# A nanobody interface on a sulfur carrier protein/thiazole synthase

The binder covered a patch of helices and neighbouring loops, where aromatic side chains lay among acidic and basic ones. This surface belongs to the bifunctional sulfur carrier protein/thiazole synthase protein of Salinivirga cyanobacteriivorans, and the sequence used may be just one domain of it. All structures and effects on binding were inferred from computational predictions, and none was measured.

Target sequence: MIVNIKNITIFAEGKIKGANLKKTRRFTMKLQINHKEEQFEQNELTLYKLLEIKDLTFKRLLIRVNGKVINENEIGDTKLKDGDQLDIVRIISGG

Starting nanobody (VHH): EVQLVESGGGVVQPGGSLRLSCVASRITVSTNFMAWYRQTPGNQRDWLATISTKGILMYADSVKGRFTVSRDNAKNTVYLQMNSLRPEDTALYYCRDLEGSYWGQGTLVTVSS

Co-folded model of the target and the binder:
């Protein structure tokens, strides 16, 4: 039986191997987003990926990371780390 | 290692069109945010367009309506269709994988009479 990084018993009914409990990098990144703590299974997270997870991709947004306003030219360079503080506010009109 | 290879650059007259290609290896373009940038001598690289993993498109105001980003997942390739080209679009154009921060070598676009 080969135990892989994604191990164990996704379905225990007689399967010898499967996608089961993994010896995972269950690192939970914690972010403060709009004054609320959120946890993520990723141990590395780009700002674009966070926006995709929250279904905010390509919305008109005001984004601050640790107090710094992030403009559209900077989003692609922004990586998030554990403990970061984010403000993400939708701009409803006329931005 | 991840490799991004841009192509399709060249010399074109104002008002013309070019399509740039970015062929990726060791990453899958459909599962990564992919973006296009350009750079003129002495300046930082400017973001132009991004395609999300869901295929949602985002453009800088300077190119909106003239440039279109797209991808072909079967060819693991991202495209930048550039229309209504202007002399100020002359630059070295780069493809980028935003997840791993990998860049291509760039392809040169020259818009001149």
């Amino acid at each position: 039986m080969i135990v892989n990084i994604k191990n164990i018993t996704i379905f225990a009914e007689g399967k010898i191997k499967g996608a089961n409990l993994k010896k995972t990098r269950r690192f939970t990144m914690k972010l403060q987003i709009n004054h609320k703590e959120e946890q993520f299974e990723q141990n590395e997270l780009t700002l674009y990926k966070l926006l995709e997870i929250k279904d905010l991709t390509f919305k008109r947004l005001l984004i601050r990371v640790n107090g710094k306003v992030i403009n559209e030219n900077e989003i692609g360079d922004t990586k998030l780390k554990d403990g970061d503080q984010l403000d993400i506010v939708r701009i409803i009109s006329g931005g | 290692e991840v490799q991004l290879v841009e192509s399709g650059g060249g010399v074109v007259q104002p008002g013309g069109s070019l399509r740039l290609s970015c062929v990726a290896s060791r990453i899958t373009v459909s599962t990564n945010f992919m973006a296009w940038y350009r750079q003129t001598p002495g300046n930082q690289r400017d973001w132009l367009a991004t395609i999300s993993t869901k295929g949602i498109l985002m453009y800088a105001d300077s190119v909106k309506g003239r440039f279109t980003v797209s991808r072909d997942n079967a060819k693991n390739t991202v495209y930048l269709q550039m229309n209504s080209l202007r002399p100020e679009d002359t630059a070295l154009y780069y493809c980028r994988d935003l997840e791993g921060s990998y860049w291509g070598q760039g392809t040169l676009v020259t818009v001149s009479s």

Residues are numbered sequentially along each chain, without an antibody numbering scheme. Every mutation was made in the binder and judged against the working design, the best one up to that point.

In the starting model, binder F33 in CDR1 lay against target Y48, K49 and E52, and framework W47 met target E72 and N73. In CDR2, T50 and T53 hydrogen-bonded to target Y48 and E52 respectively, while I56 rested on target T57 and F58. In CDR3, R96 formed a salt bridge with target D77, L98 touched target Y48 and G76, and S101 hydrogen-bonded to target K79.

## The CDR2 and CDR3 contacts

The L57→G mutation in CDR2 greatly improved predicted binding and was carried forward. Both leucine and glycine only grazed target F58, so the differences lay elsewhere. Binder F33 gained contact with target T57 and binder T50 with target F58, while binder K54 and S101 lost their contacts with target E52 and K79. Glycine allows backbone angles that other residues resist, and may have let the loop settle differently.

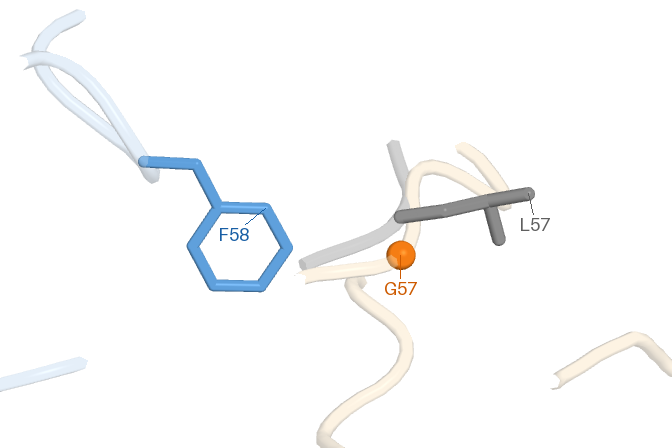
L57→G beside target F58, with the old side chain in gray, the new one in orange and target residues in blue. Dashes in these pictures mark polar contacts in a single prediction; the text goes by what most predictions agree on, which may be fewer bonds.

With L98→H in CDR3, predicted affinity fell sharply. Leucine had rested against target Y48 and G76, but the histidine design could not be placed reliably on the target. A flat, polar ring was probably a poor substitute for an aliphatic side chain here.

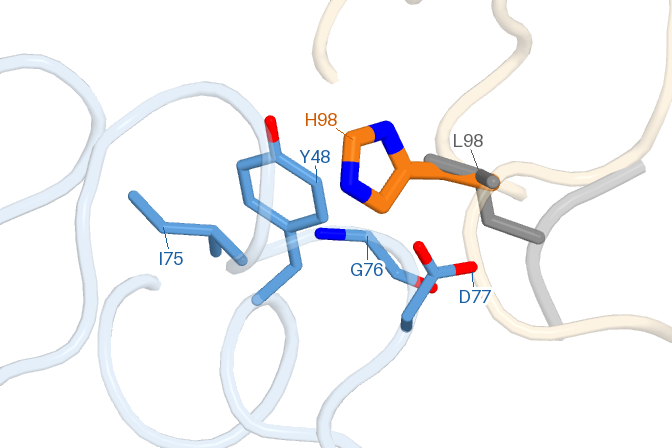
L98→H overlaid on the earlier pose, near target Y48, I75, G76 and D77.

Introduced into CDR3, E99→D left predicted binding about the same and was not kept. Glutamate had lain against target K49, and the shorter aspartate formed a salt bridge with it. Binder S101 also regained its hydrogen bond to target K79. Either acid seemed to suit this basic neighbourhood, and the new bonds brought no clear advantage.

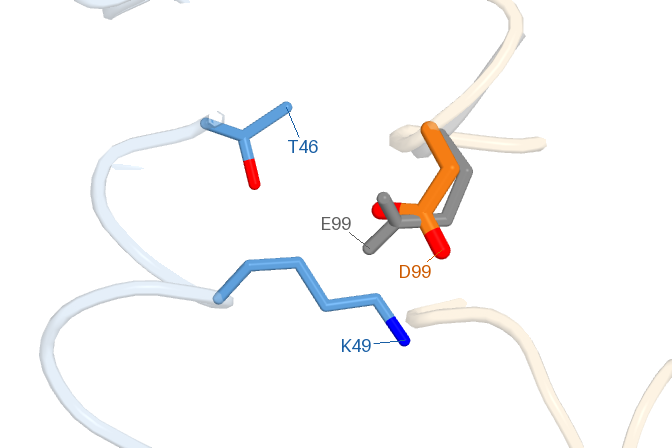
E99→D with target T46 and K49.

Once L98→R was introduced, the nanobody became a much weaker binder in the prediction. No dependable pose emerged to replace leucine's contacts with target Y48 and G76. Although target D77 was nearby, a positive charge did not help. Together with histidine, arginine suggested that this site preferred a compact, nonpolar residue.

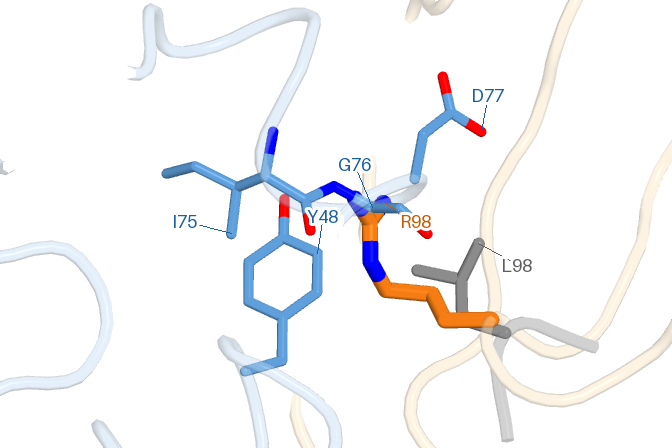
L98→R overlaid on the earlier pose, near target Y48, I75, G76 and D77.

The CDR2 mutation T53→D severely weakened predicted binding. Threonine had touched and hydrogen-bonded to target E52, whereas the aspartate design had no trustworthy pose. The likely problem was that a hydroxyl donor had been replaced by a carboxylate, which would repel the glutamate.

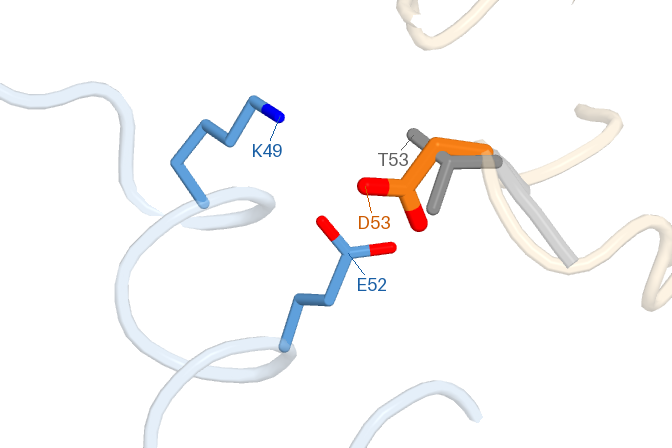
T53→D overlaid on the earlier pose, beside target K49 and E52.

For R96→I in CDR3, computed affinity was far lower. Arginine had supplied the salt bridge to target D77, and without it the model could not settle on a complex. Isoleucine has neither the reach nor the charge to make that pair, which plausibly explained the loss.

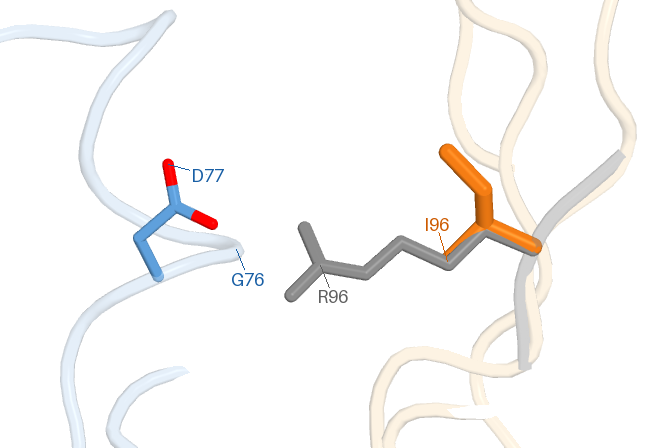
R96→I overlaid on the earlier pose, near target G76 and D77.

## Around target F58 and Y48

Built into CDR2, I56→K tightened predicted binding and joined L57→G in the working design. Lysine lay against target F58 just as isoleucine had, so the contacts did not explain the gain. In general, lysine's methylene groups can cover an aromatic ring while its charged tip stays in water.

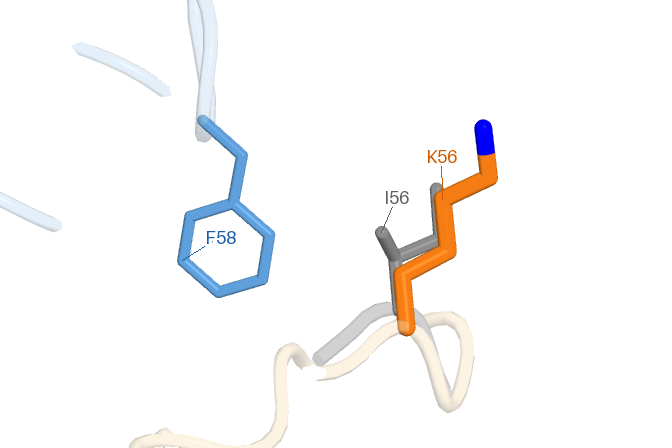
I56→K beside target F58.

Once M58→Y was made in CDR2, the design was predicted to bind far more weakly. Binder M58 had touched target F58 and E72, but the tyrosine design had no reliable placement. A rigid ring may have needed more room than the flexible methionine did.

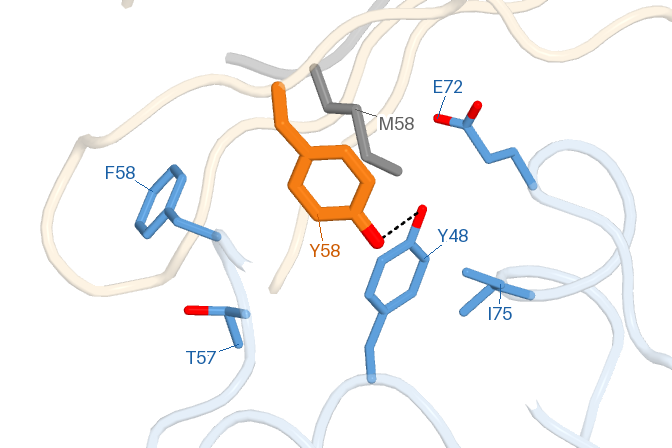
M58→Y among target Y48, T57, F58, E72 and I75.

The S52→D mutation, also in CDR2, greatly weakened predicted binding. Serine had lain against target F58. Aspartate instead hydrogen-bonded to target T57 and came close to the like charge of target E52. Binder W47 and T53 gained backbone hydrogen bonds, and binder M58 moved onto target T57, but M58 lost target F58 and E72, and binder T50 also lost F58. Repulsion and the poorer coverage of that ring probably outweighed the added bonds.

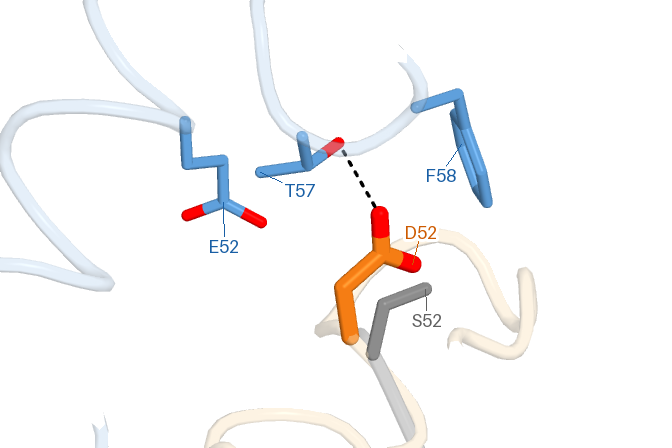
S52→D with target E52, T57 and F58.

With F33→Y in CDR1, predicted affinity dropped steeply. Phenylalanine had contacted target Y48, E52 and T57, while the tyrosine design could not be positioned with any certainty. The only addition was a hydroxyl, which suggested little tolerance for extra size or polarity there.

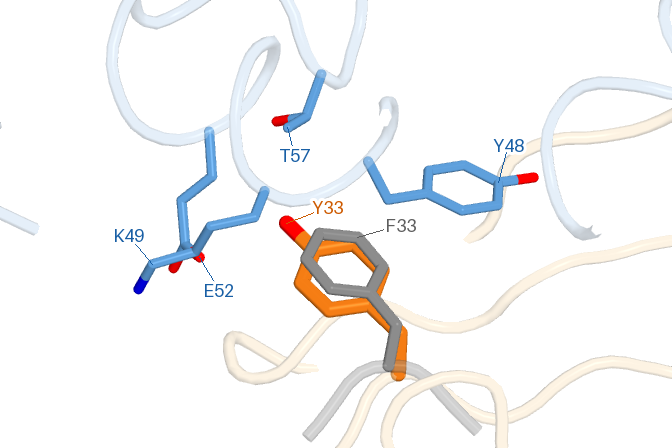
F33→Y among target Y48, K49, E52 and T57.

Placed in CDR3, E99→P loosened predicted binding considerably. Binder E99 had made a backbone hydrogen bond to target K79 in the working design, and the proline design gave no credible pose. Proline removes the negative charge and also constrains the backbone, and either change could have mattered.

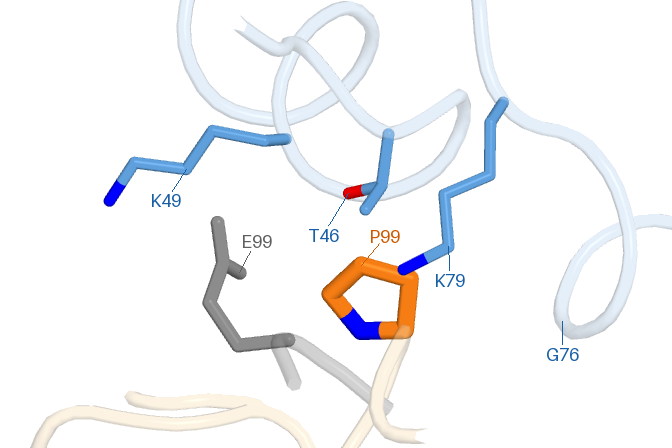
E99→P overlaid on the earlier pose, near target T46, K49, G76 and K79.

Once T50→R was introduced in CDR2, the nanobody was expected to be a far weaker binder. Threonine had hydrogen-bonded to target Y48 and touched both Y48 and F58. The arginine design's position was unresolved, perhaps because a long, charged side chain could not fit where a small hydroxyl-bearing one met two rings.

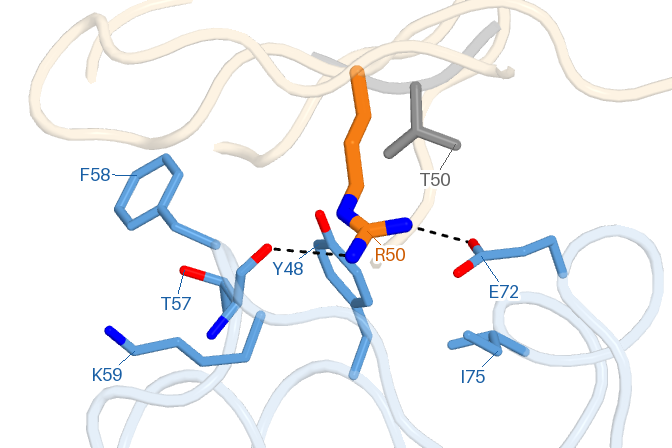
T50→R among target Y48, T57, F58, K59, E72 and I75.

The F33→W mutation markedly weakened predicted binding. Tryptophan kept the contacts with target Y48, E52 and T57 and added a hydrogen bond to E52. However, binder T50 lost contact with target F58, and binder M58 with target E72. The larger ring may have held nearby parts of the interface apart.

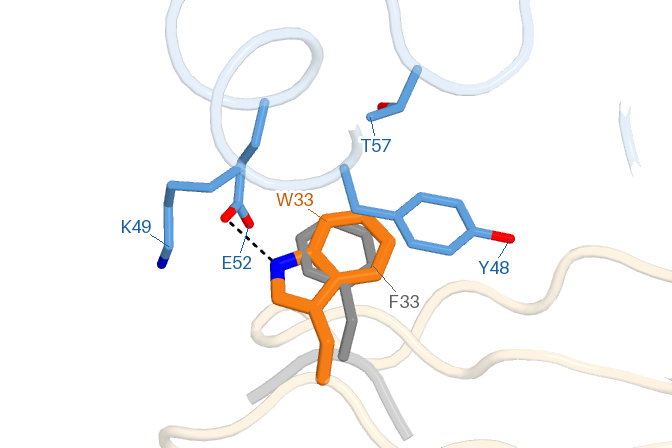
F33→W among target Y48, K49, E52 and T57.

With M58→G, predicted affinity rose substantially, and the mutation was added to the working design. Glycine gave up methionine's contact with target E72 and only brushed target F58, while binder T53 gained a backbone hydrogen bond to target E52. Taken with the tyrosine result, this suggested that bulk at binder position 58 hindered the seating of CDR2, though added backbone freedom may also have helped.

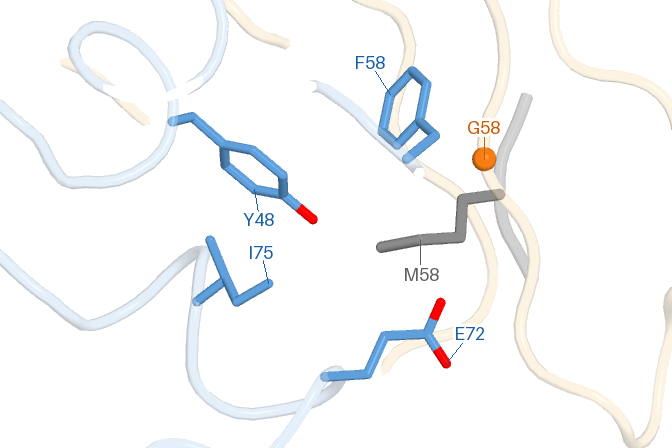
M58→G with target Y48, F58, E72 and I75.

## Around target E52 and K49

Made in this working design, T53→N loosened predicted binding. Threonine had held target E52 through close contact and hydrogen bonds, including one involving the backbone. Asparagine only skimmed target K49 and E52, and binder D61 came near the like-charged target E72. Asparagine can donate hydrogen bonds, so its geometry was the more likely obstacle.

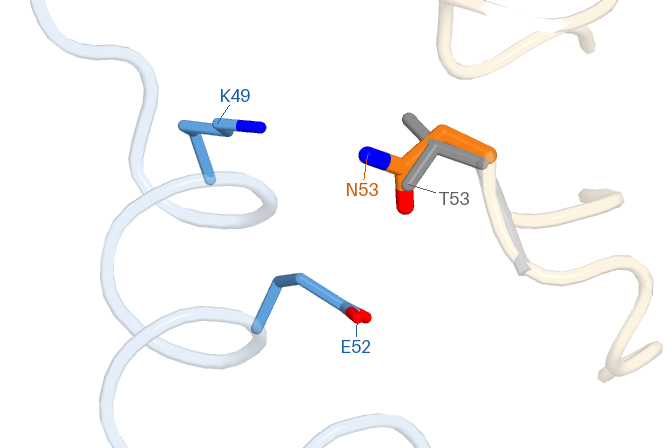
T53→N beside target K49 and E52.

Once T53→F was introduced, the design became a much weaker binder in the model. The ring lay against target K49 and E52 but made none of threonine's hydrogen bonds, and binder F33 lost contact with target T57. All three replacements pointed to a need for a small, well-placed donor facing the glutamate.

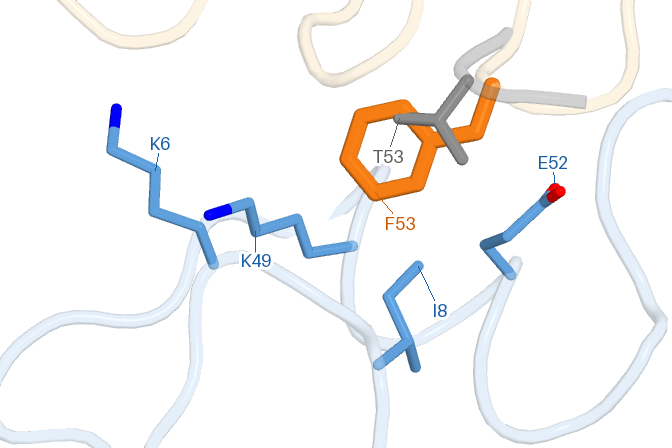
T53→F with target K6, I8, K49 and E52.

The F33→Y mutation, repeated now that M58→G was present, weakened predicted binding, though less severely than before. Tyrosine retained contact with target Y48, K49, E52 and T57 and added hydrogen bonds to the last two, but binder T53 lost its backbone bond to target E52. As with tryptophan, new hydrogen bonds apparently failed to make up for a disturbed fit nearby.

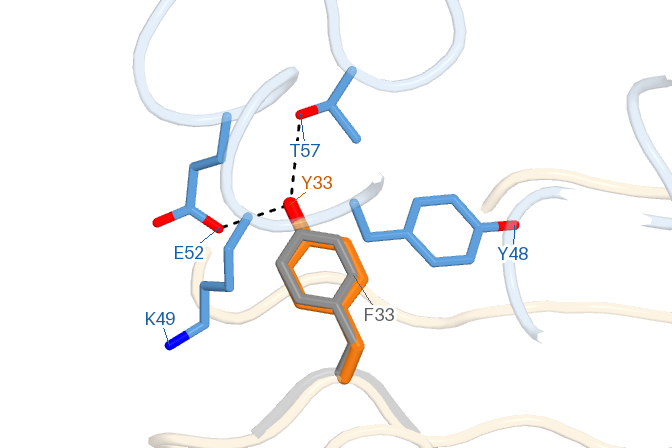
F33→Y in the design carrying M58→G, among target Y48, K49, E52 and T57.

For E99→L, computed affinity was much worse. Glutamate had touched target K49 and made a backbone hydrogen bond to target K79, whereas the leucine design had no convincing pose. Leucine keeps an ordinary backbone, so this result, alongside aspartate and proline, suggested that the acidic side chain itself mattered.

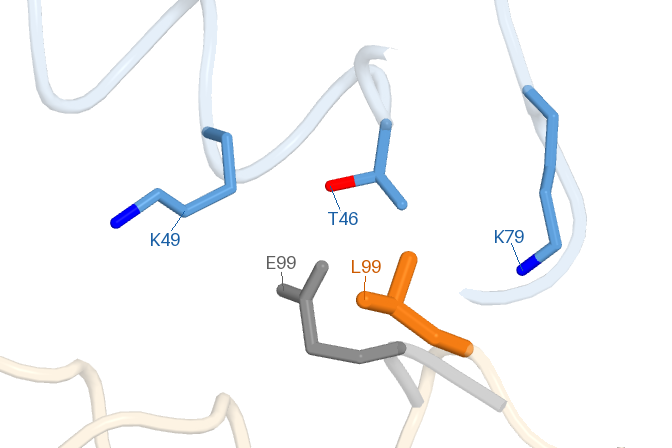
E99→L overlaid on the earlier pose, near target T46, K49 and K79.

## The interface as a whole

The best design carried I56→K, L57→G and M58→G, three adjacent mutations in CDR2. Its interface was modelled with confidence, and it was predicted to bind far better than the starting nanobody.

Final sequence: EVQLVESGGGVVQPGGSLRLSCVASRITVSTNFMAWYRQTPGNQRDWLATISTKGKGGYADSVKGRFTVSRDNAKNTVYLQMNSLRPEDTALYYCRDLEGSYWGQGTLVTVSS

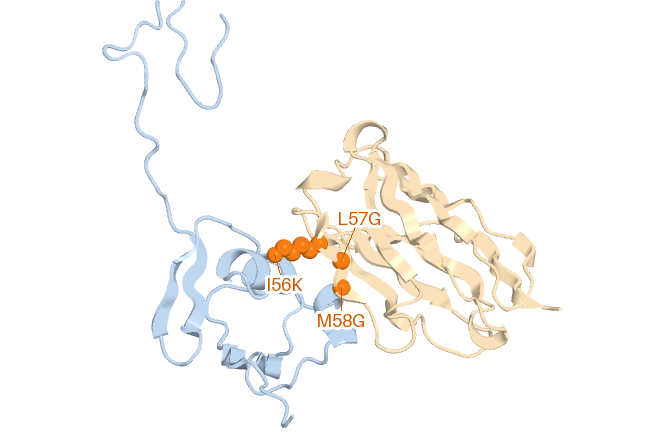
The whole final complex, with the target in pale blue, the binder in pale orange and the side chains that differ from the start as orange spheres.

The predictions favored covering target Y48 with phenylalanine at binder position 33, threonine at 50 and leucine at 98. Target F58 was met by binder T50, S52 and K56, and the largest predicted gains came from glycines at binder positions 57 and 58. Binder W47 also lay against target E72 and N73, but was never varied.

Around these aromatic contacts, the predictions favored matched polar partners: threonine at binder position 53 for target E52, arginine at 96 for target D77, and either acid at 99 near target K49 and K79. They disfavored acids at binder positions 52 and 53, larger side chains at 33, 50, 53 and 58, polar replacements at 98, and loss of the charge at 96 or 99. On this surface, preserving the modelled fit appeared to matter more than adding hydrogen bonds.